# Side-chain changes in a nanobody against a DUF234 protein

The target was a DUF234 domain-containing protein from Euryarchaeota, possibly a single domain of it.

Target sequence: MGRWWHKGEEIDIVALNKETREIAIFECKWSRVDEKRAERILDSLKNKAPLLKWYNGKRKEYYGVVGKTIEGKENLREKGYLVFDLKDLESVSF

Starting nanobody: QVQLVESGGGLVQAGGSLRLSCAASGSISIINIMGWYRQAPGKQRELVAAIFPLGSIKYADSVKGRFTLSRDNAKNTVYLQMNSLKPEDTAVYYCNVLSLRRYWGQGTQVTVSS

Predicted structure:
């Protein structure tokens, strides 16, 4: 897991699982992120993914955002995006 | 399908130590939040410690300096090392994994006697 850059592009987090050929591409925004901004960030990550030369076309890709607060997390998760914020840690009722 | 297997709870004297482990199996995303919550009788389930995808860890104020969360990514396992245990740490401890959905373990009892 680490930062990646190529030709002026930067991705905050790249994580690999070599056994499952999975790659996760993340951006960290320590701010409030509304759903439309989260979607723009996720779209940008999708556009950068092909520049990561590791089993391209033969890997499972995940895209995500980590933020202070993210609006629309349920909808984003239904679309298959991995989204996490500080509210995810609050006390939880069963 | 995700399954969480917790171990390491039990009875210990105040000042003692316990180490909890939680192994996650099944279709888990490689990016998730993993951690521990606890629930004492008559109280809400509260955060103890959680590790974010970047490796940053959030601890409840009541356990800072006494508890250490760690993760073995290869085994999809988190460990909670609990030192200097106090009677107020007595609770059922639940493993939690958050990815596309939130998953809970069945809970493991920790009892700290005076």
């Amino acid at each position: 897991m680490g930062r990646w850059w190529h030709k002026g592009e930067e991705i905050d987090i790249v994580a690999l699982n070599k056994e499952t050929r999975e790659i996760a591409i993340f951006e960290c925004k320590w701010s409030r992120v509304d759903e439309k901004r989260a979607e723009r960030i996720l779209d940008s990550l999708k556009n950068k993914a092909p520049l990561l030369k590791w089993y391209n076309g033969k890997r499972k890709e995940y895209y995500g955002v980590v933020g202070k607060t993210i609006e629309g997390k349920e909808n984003l998760r239904e679309k298959g995006y991995l989204v996490f914020d500080l509210k995810d840690l609050e006390s939880v009722s069963f | 399908q995700v399954q969480l297997v917790e171990s390491g709870g039990g009875l210990v004297q105040a000042g003692g130590s316990l180490r909890l482990s939680c192994a996650a199996s099944g279709s888990i995303s490689i990016i998730n939040i993993m951690g521990w919550y606890r629930q004492a009788p008559g109280k809400q389930r509260e955060l103890v410690a959680a590790i974010f995808p970047l490796g940053s860890i959030k601890y409840a104020d009541s356990v800072k300096g006494r508890f250490t969360l760690s993760r073995d990514n290869a085994k999809n396992t988190v460990y909670l090392q609990m030192n200097s245990l106090k009677p107020e740490d007595t609770a059922v401890y639940y493993c939690n994994v958050l990815s596309l959905r939130r998953y809970w373990g069945q809970g493991t009892q920790v009892t700290v006697s005076s």

The site spanned strands carrying target A15, F26, V66, L82 and F84, and the helix and loop running from D88 to F94. Numbering is sequential along each chain, rather than by an antibody scheme. Each variant was made from, and compared with, the best design so far, called the working design. All structures and outcomes were computed, not measured.

## L to N at position 98

Changing L to N at position 98 sharply reduced predicted binding. In CDR3, L98 had rested against target R77, F84 and D88, whereas the variant could not be placed reliably. A polar amide probably suited the F84 ring poorly.

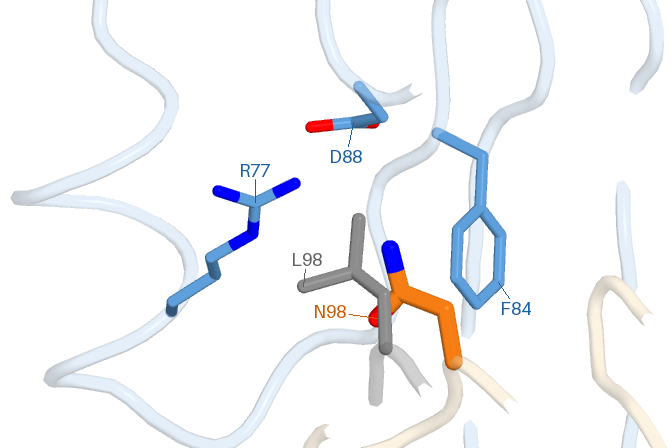
L to N at position 98 (old side chain gray, new orange), with target R77, F84 and D88 in blue. Only one of the repeated predictions is pictured each time, with dashes for its possible hydrogen bonds; the text goes by what most predictions agree on, which may be fewer bonds.

## I to F at position 30

In the model, I to F at position 30 left affinity about the same. This CDR1 residue still lay along target A15, N17 and E22 to A24, trading L16 for Y62. The surface apparently accommodated a ring without rewarding it.

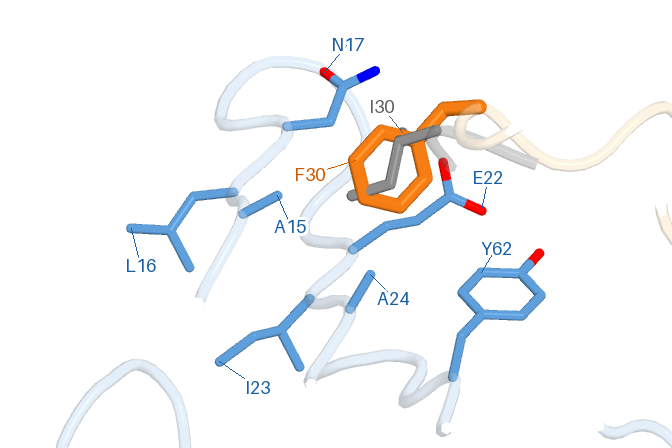
I to F at position 30, with target A15, L16, E22 and Y62.

## R to Y at position 102

With R to Y at position 102, predicted binding was far weaker. R102 in CDR3 had hydrogen-bonded to the target D88 backbone, and no dependable pose remained. Tyrosine probably could not replace arginine's flexible, charged donor.

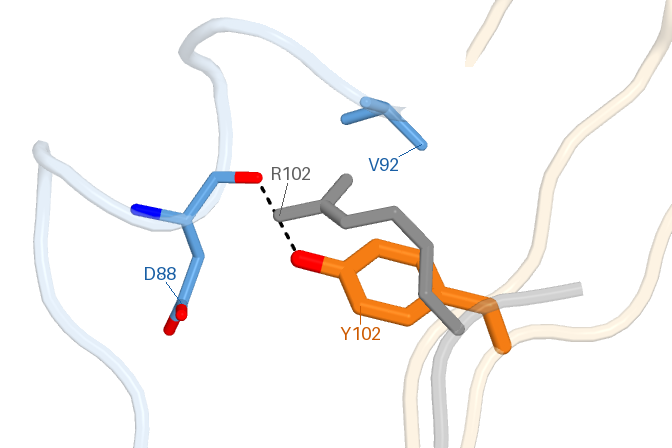
R to Y at position 102, with target D88 and V92.

## I to Y at position 30

For I to Y at position 30, computed binding was essentially flat. Y30 hydrogen-bonded to the target L16 backbone but gave up isoleucine's packing on E22 to A24, so gain and loss may have cancelled.

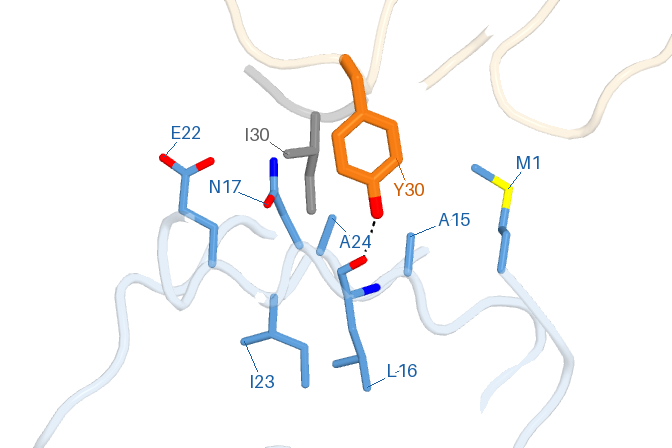
I to Y at position 30, with target A15, L16, N17 and E22.

## P to I at position 53

The change of P to I at position 53 improved predicted binding. In CDR2, proline had packed only on target F84, while isoleucine also reached F26 and V66, plausibly filling this hydrophobic patch better. Binder framework residues Q44 and R45 gained hydrogen bonds to target S93 and V92, respectively. This became the working design.

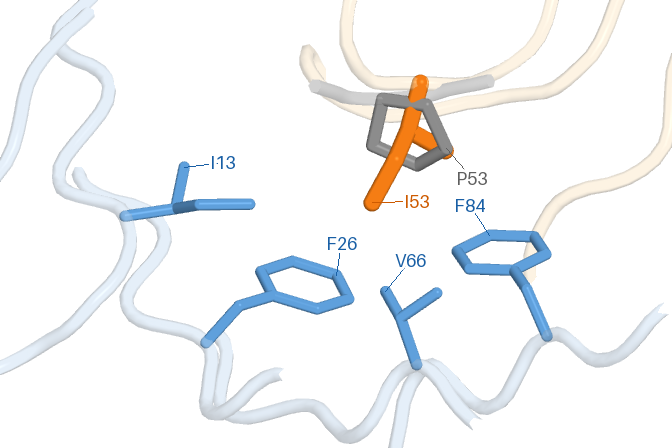
P to I at position 53, with target F26, V66 and F84.

## L to P at position 98 and R to Y at position 102

Together, L to P at position 98 and R to Y at position 102 greatly reduced predicted binding. The nanobody adopted a different pose, with P98 off target F84 and Y102 lacking the bond to D88. The tyrosine had been damaging alone, so proline's share was unclear.

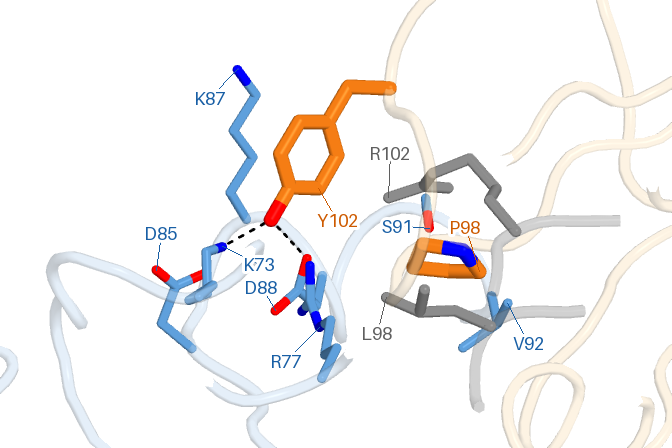
L to P at position 98 and R to Y at position 102, with target R77, D88 and V92.

## A to V at position 50

According to the model, A to V at position 50 lowered affinity. Both side chains merely grazed target L89 from CDR2, so the contacts did not explain the loss.

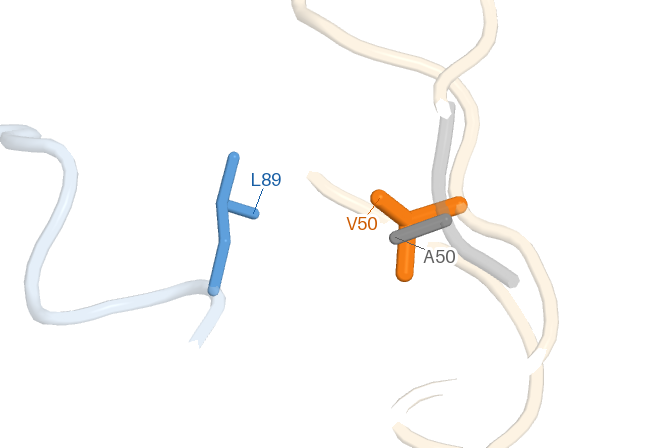
A to V at position 50, with target L89.

## R to E at position 102

The variant with R to E at position 102 was predicted to bind far more weakly. No convincing complex emerged. Glutamate cannot donate arginine's hydrogen bond to the target D88 backbone, and its charge may have been repelled by that aspartate.

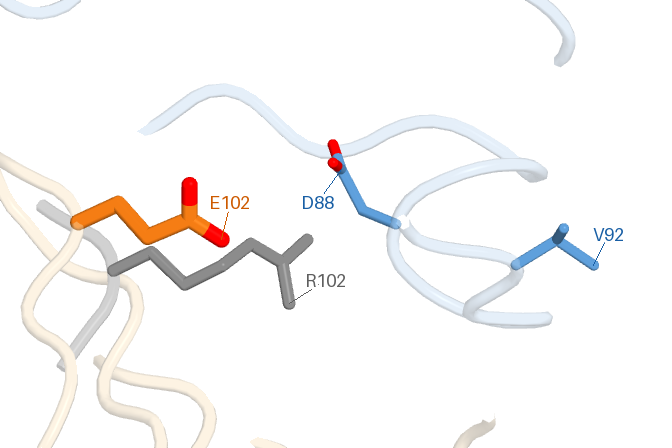
R to E at position 102, with target D88 and V92.

## S to D at position 29 and S to F at position 99

With S to D at position 29 and S to F at position 99, computed binding fell. S29 in CDR1 had packed on target Y62 and L82, but D29 only brushed Y62. F99 in CDR3, like serine, scarcely met the target. A charge beside L82 may have been unfavorable, though neither change was tested alone.

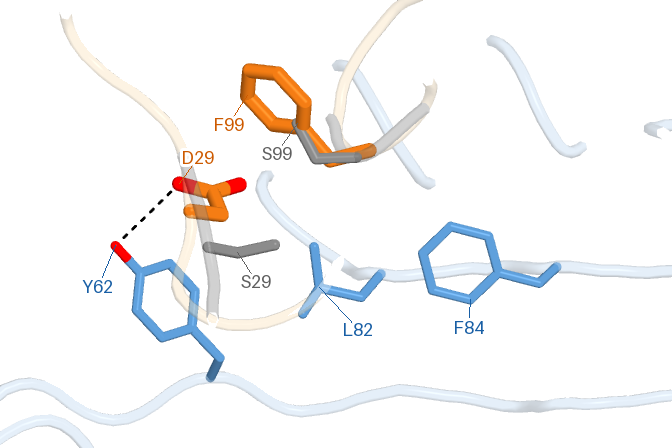
S to D at position 29 and S to F at position 99, with target Y62, L82 and F84.

## S to D at position 99

After S to D at position 99, predicted binding held steady. Both residues only skimmed target R77, L82 and F84, which suggested that this peripheral position could tolerate a charge but gained little from it.

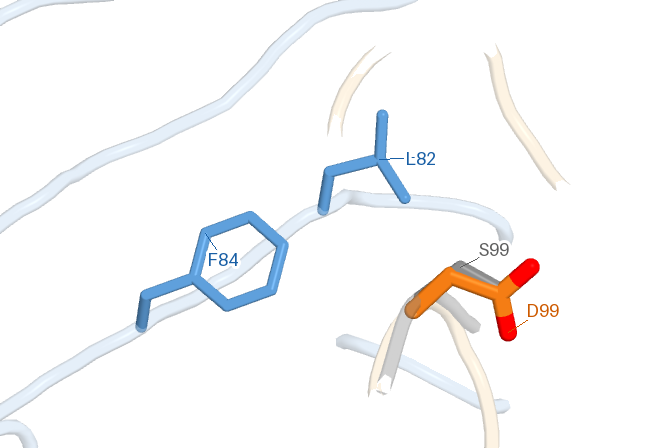
S to D at position 99, with target L82 and F84.

## I to R at position 31

Changing I to R at position 31 cut predicted binding severely. I31 in CDR1 had sat against target A15 and F26, and the variant had no reliable pose. A long, charged side chain was probably ill suited to that nonpolar surface.

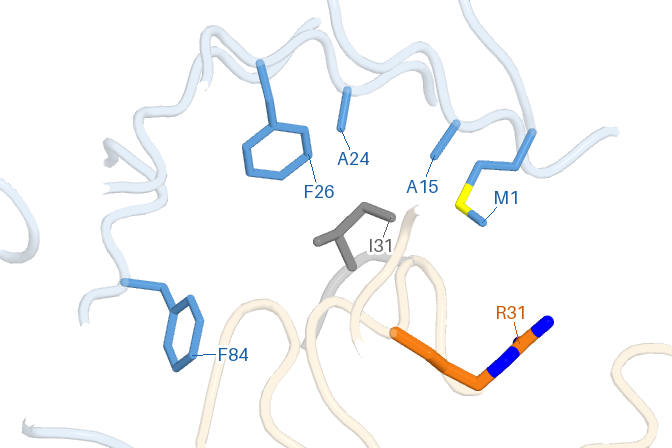
I to R at position 31, with target A15, F26 and F84.

## N to W at position 32

In the model, N to W at position 32 lowered affinity greatly. N32 in CDR1 had made only slight contact with target F84, yet the variant could not be positioned with confidence. Tryptophan may have crowded the interface or distorted the loop.

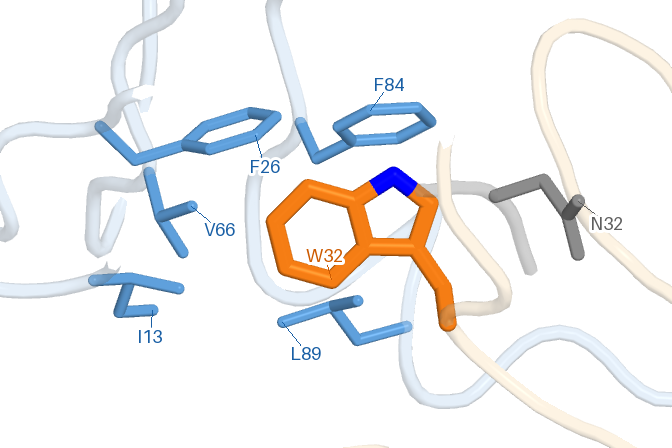
N to W at position 32, with target F26, V66 and F84.

## L to I at position 98

With L to I at position 98, predicted binding was tighter. Both isomers packed on target F84 and D88, but binder Y37 gained a hydrogen bond to the target E90 backbone, and binder Q44 now met S91. The different branching may have subtly reseated the nanobody. The change was carried forward.

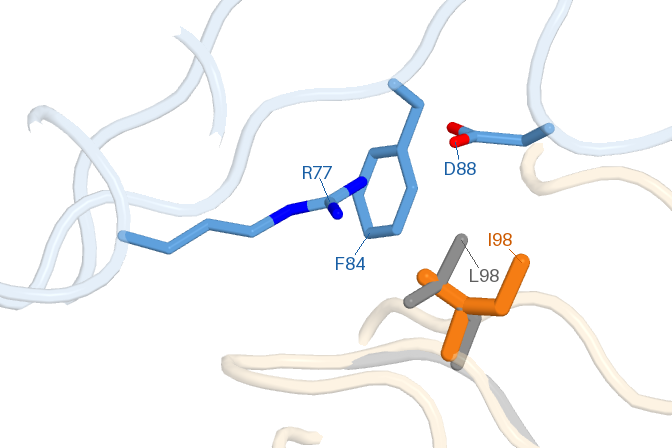
L to I at position 98, with target R77, F84 and D88.

## F to Y at position 52 and L to M at position 100

For F to Y at position 52 with L to M at position 100, computed binding declined. Y52 in CDR2 kept target L89 and hydrogen-bonded to the D85 backbone, but lost V66. M100 in CDR3 exchanged target Y81 for Y62. The new bond apparently did not offset the altered packing, though the two effects could not be separated.

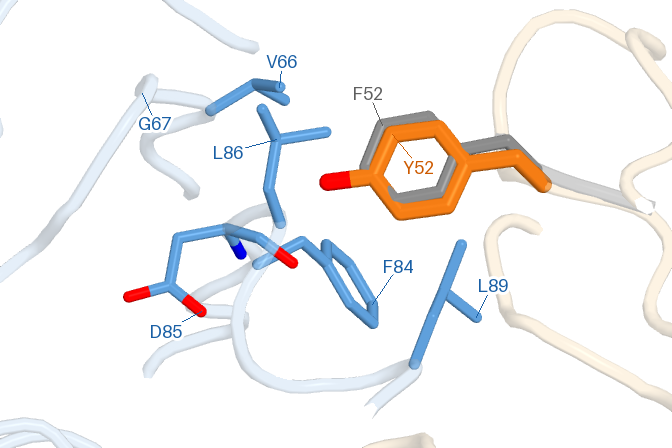
F to Y at position 52, with target V66, D85 and L89.

## I to P at position 53

On changing I to P at position 53, predicted binding deteriorated sharply. Proline retained target F84 but lost F26 and V66, and binder Q44 lost its contacts with S91 and S93. This supported the inference that isoleucine's reach mattered.

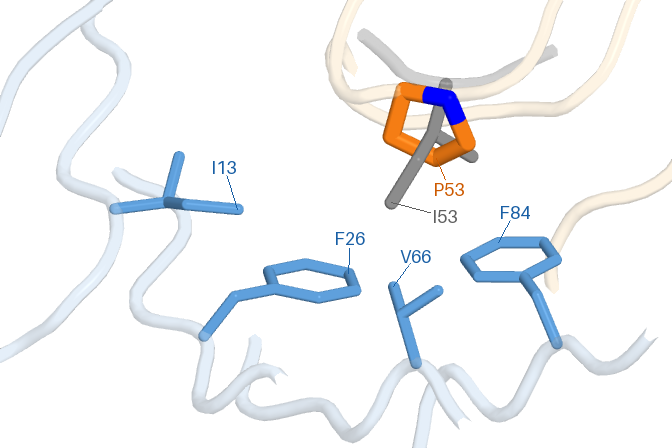
I to P at position 53, with target F26, V66 and F84.

## I to W at position 30 and F to Y at position 52

Combining I to W at position 30 with F to Y at position 52 reduced predicted binding. W30 hydrogen-bonded to target E22 but lost A24, while Y52 kept L89 and again lost V66. Smaller rings had been tolerated at position 30, so suspicion fell on Y52, although it was never isolated.

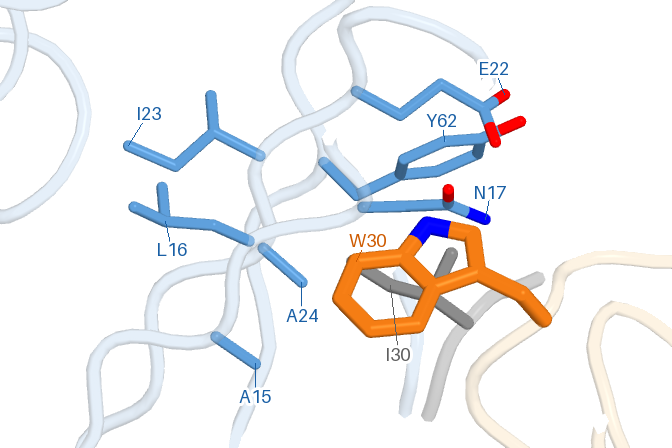
I to W at position 30, with target A15, E22 and A24.

## S to T at position 29 and L to Y at position 100

By the model, S to T at position 29 with L to Y at position 100 raised affinity. T29 kept target L82 and added Y62, which binder I30 also reached. Y100 covered target G80, Y81 and L82, as leucine had. The extra methyl, the broader ring or both may have improved packing. The pair entered the working design.

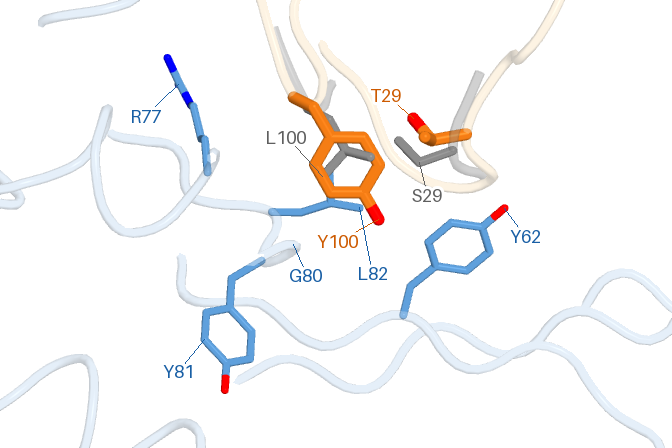
S to T at position 29 and L to Y at position 100, with target Y62, G80, Y81 and L82.

## I to P at position 53, with T29 and Y100

In this background, I to P at position 53 was predicted to weaken binding, though less severely than before. Proline touched target F26 and F84 but not V66, and the binder's contacts with E90 and S91 were lost. V66 thus seemed the likelier source of isoleucine's advantage.

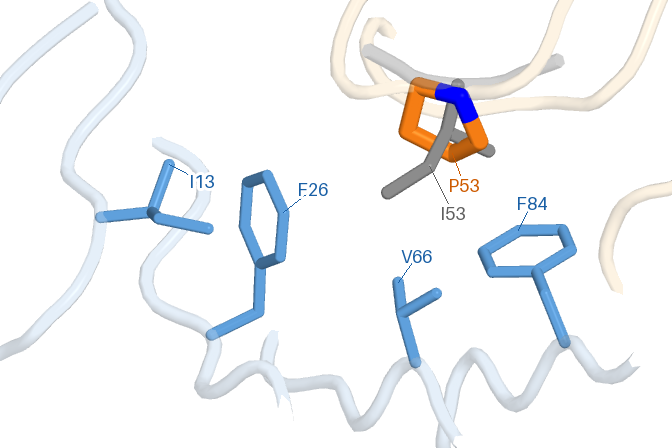
I to P at position 53, with target F26, V66 and F84.

## Final design and target preferences

The best design carried T29, I53, I98 and Y100. Its interface was modelled with confidence, and it was predicted to bind far better than the starting nanobody.

Final sequence: QVQLVESGGGLVQAGGSLRLSCAASGSITIINIMGWYRQAPGKQRELVAAIFILGSIKYADSVKGRFTLSRDNAKNTVYLQMNSLKPEDTAVYYCNVISYRRYWGQGTQVTVSS

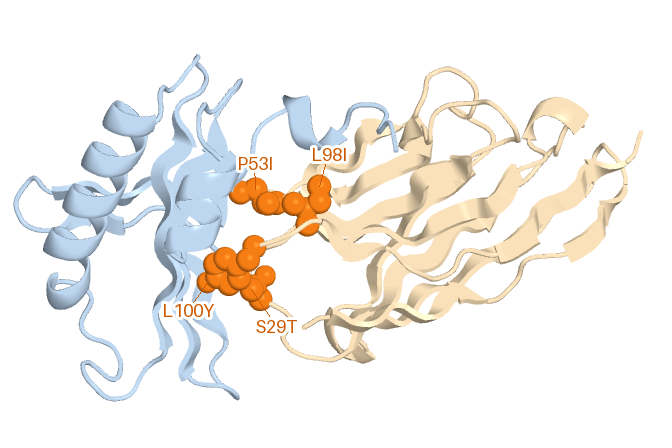
The final complex, with the target pale blue, the binder pale orange and the side chains that differ from the start as orange spheres.

The predictions favored nonpolar side chains over target F26, V66 and F84: isoleucine at binder positions 31, 53 and 98, and probably phenylalanine at 52. They also favored arginine at 102, bonded to the target D88 backbone, and the pairing of T29 and Y100 beside target L82. Binder framework residues Y37, Q44, R45 and W104, which were never varied, held the target's tail from D88 to F94.

Position 30 tolerated phenylalanine or tyrosine, and position 99 aspartate, without predicted gain. The predictions disfavored arginine at 31, asparagine at 98, proline at 53, tyrosine or glutamate at 102, and added bulk at 32 or 50. A new hydrogen bond brought no predicted benefit where the same side chain gave up packing.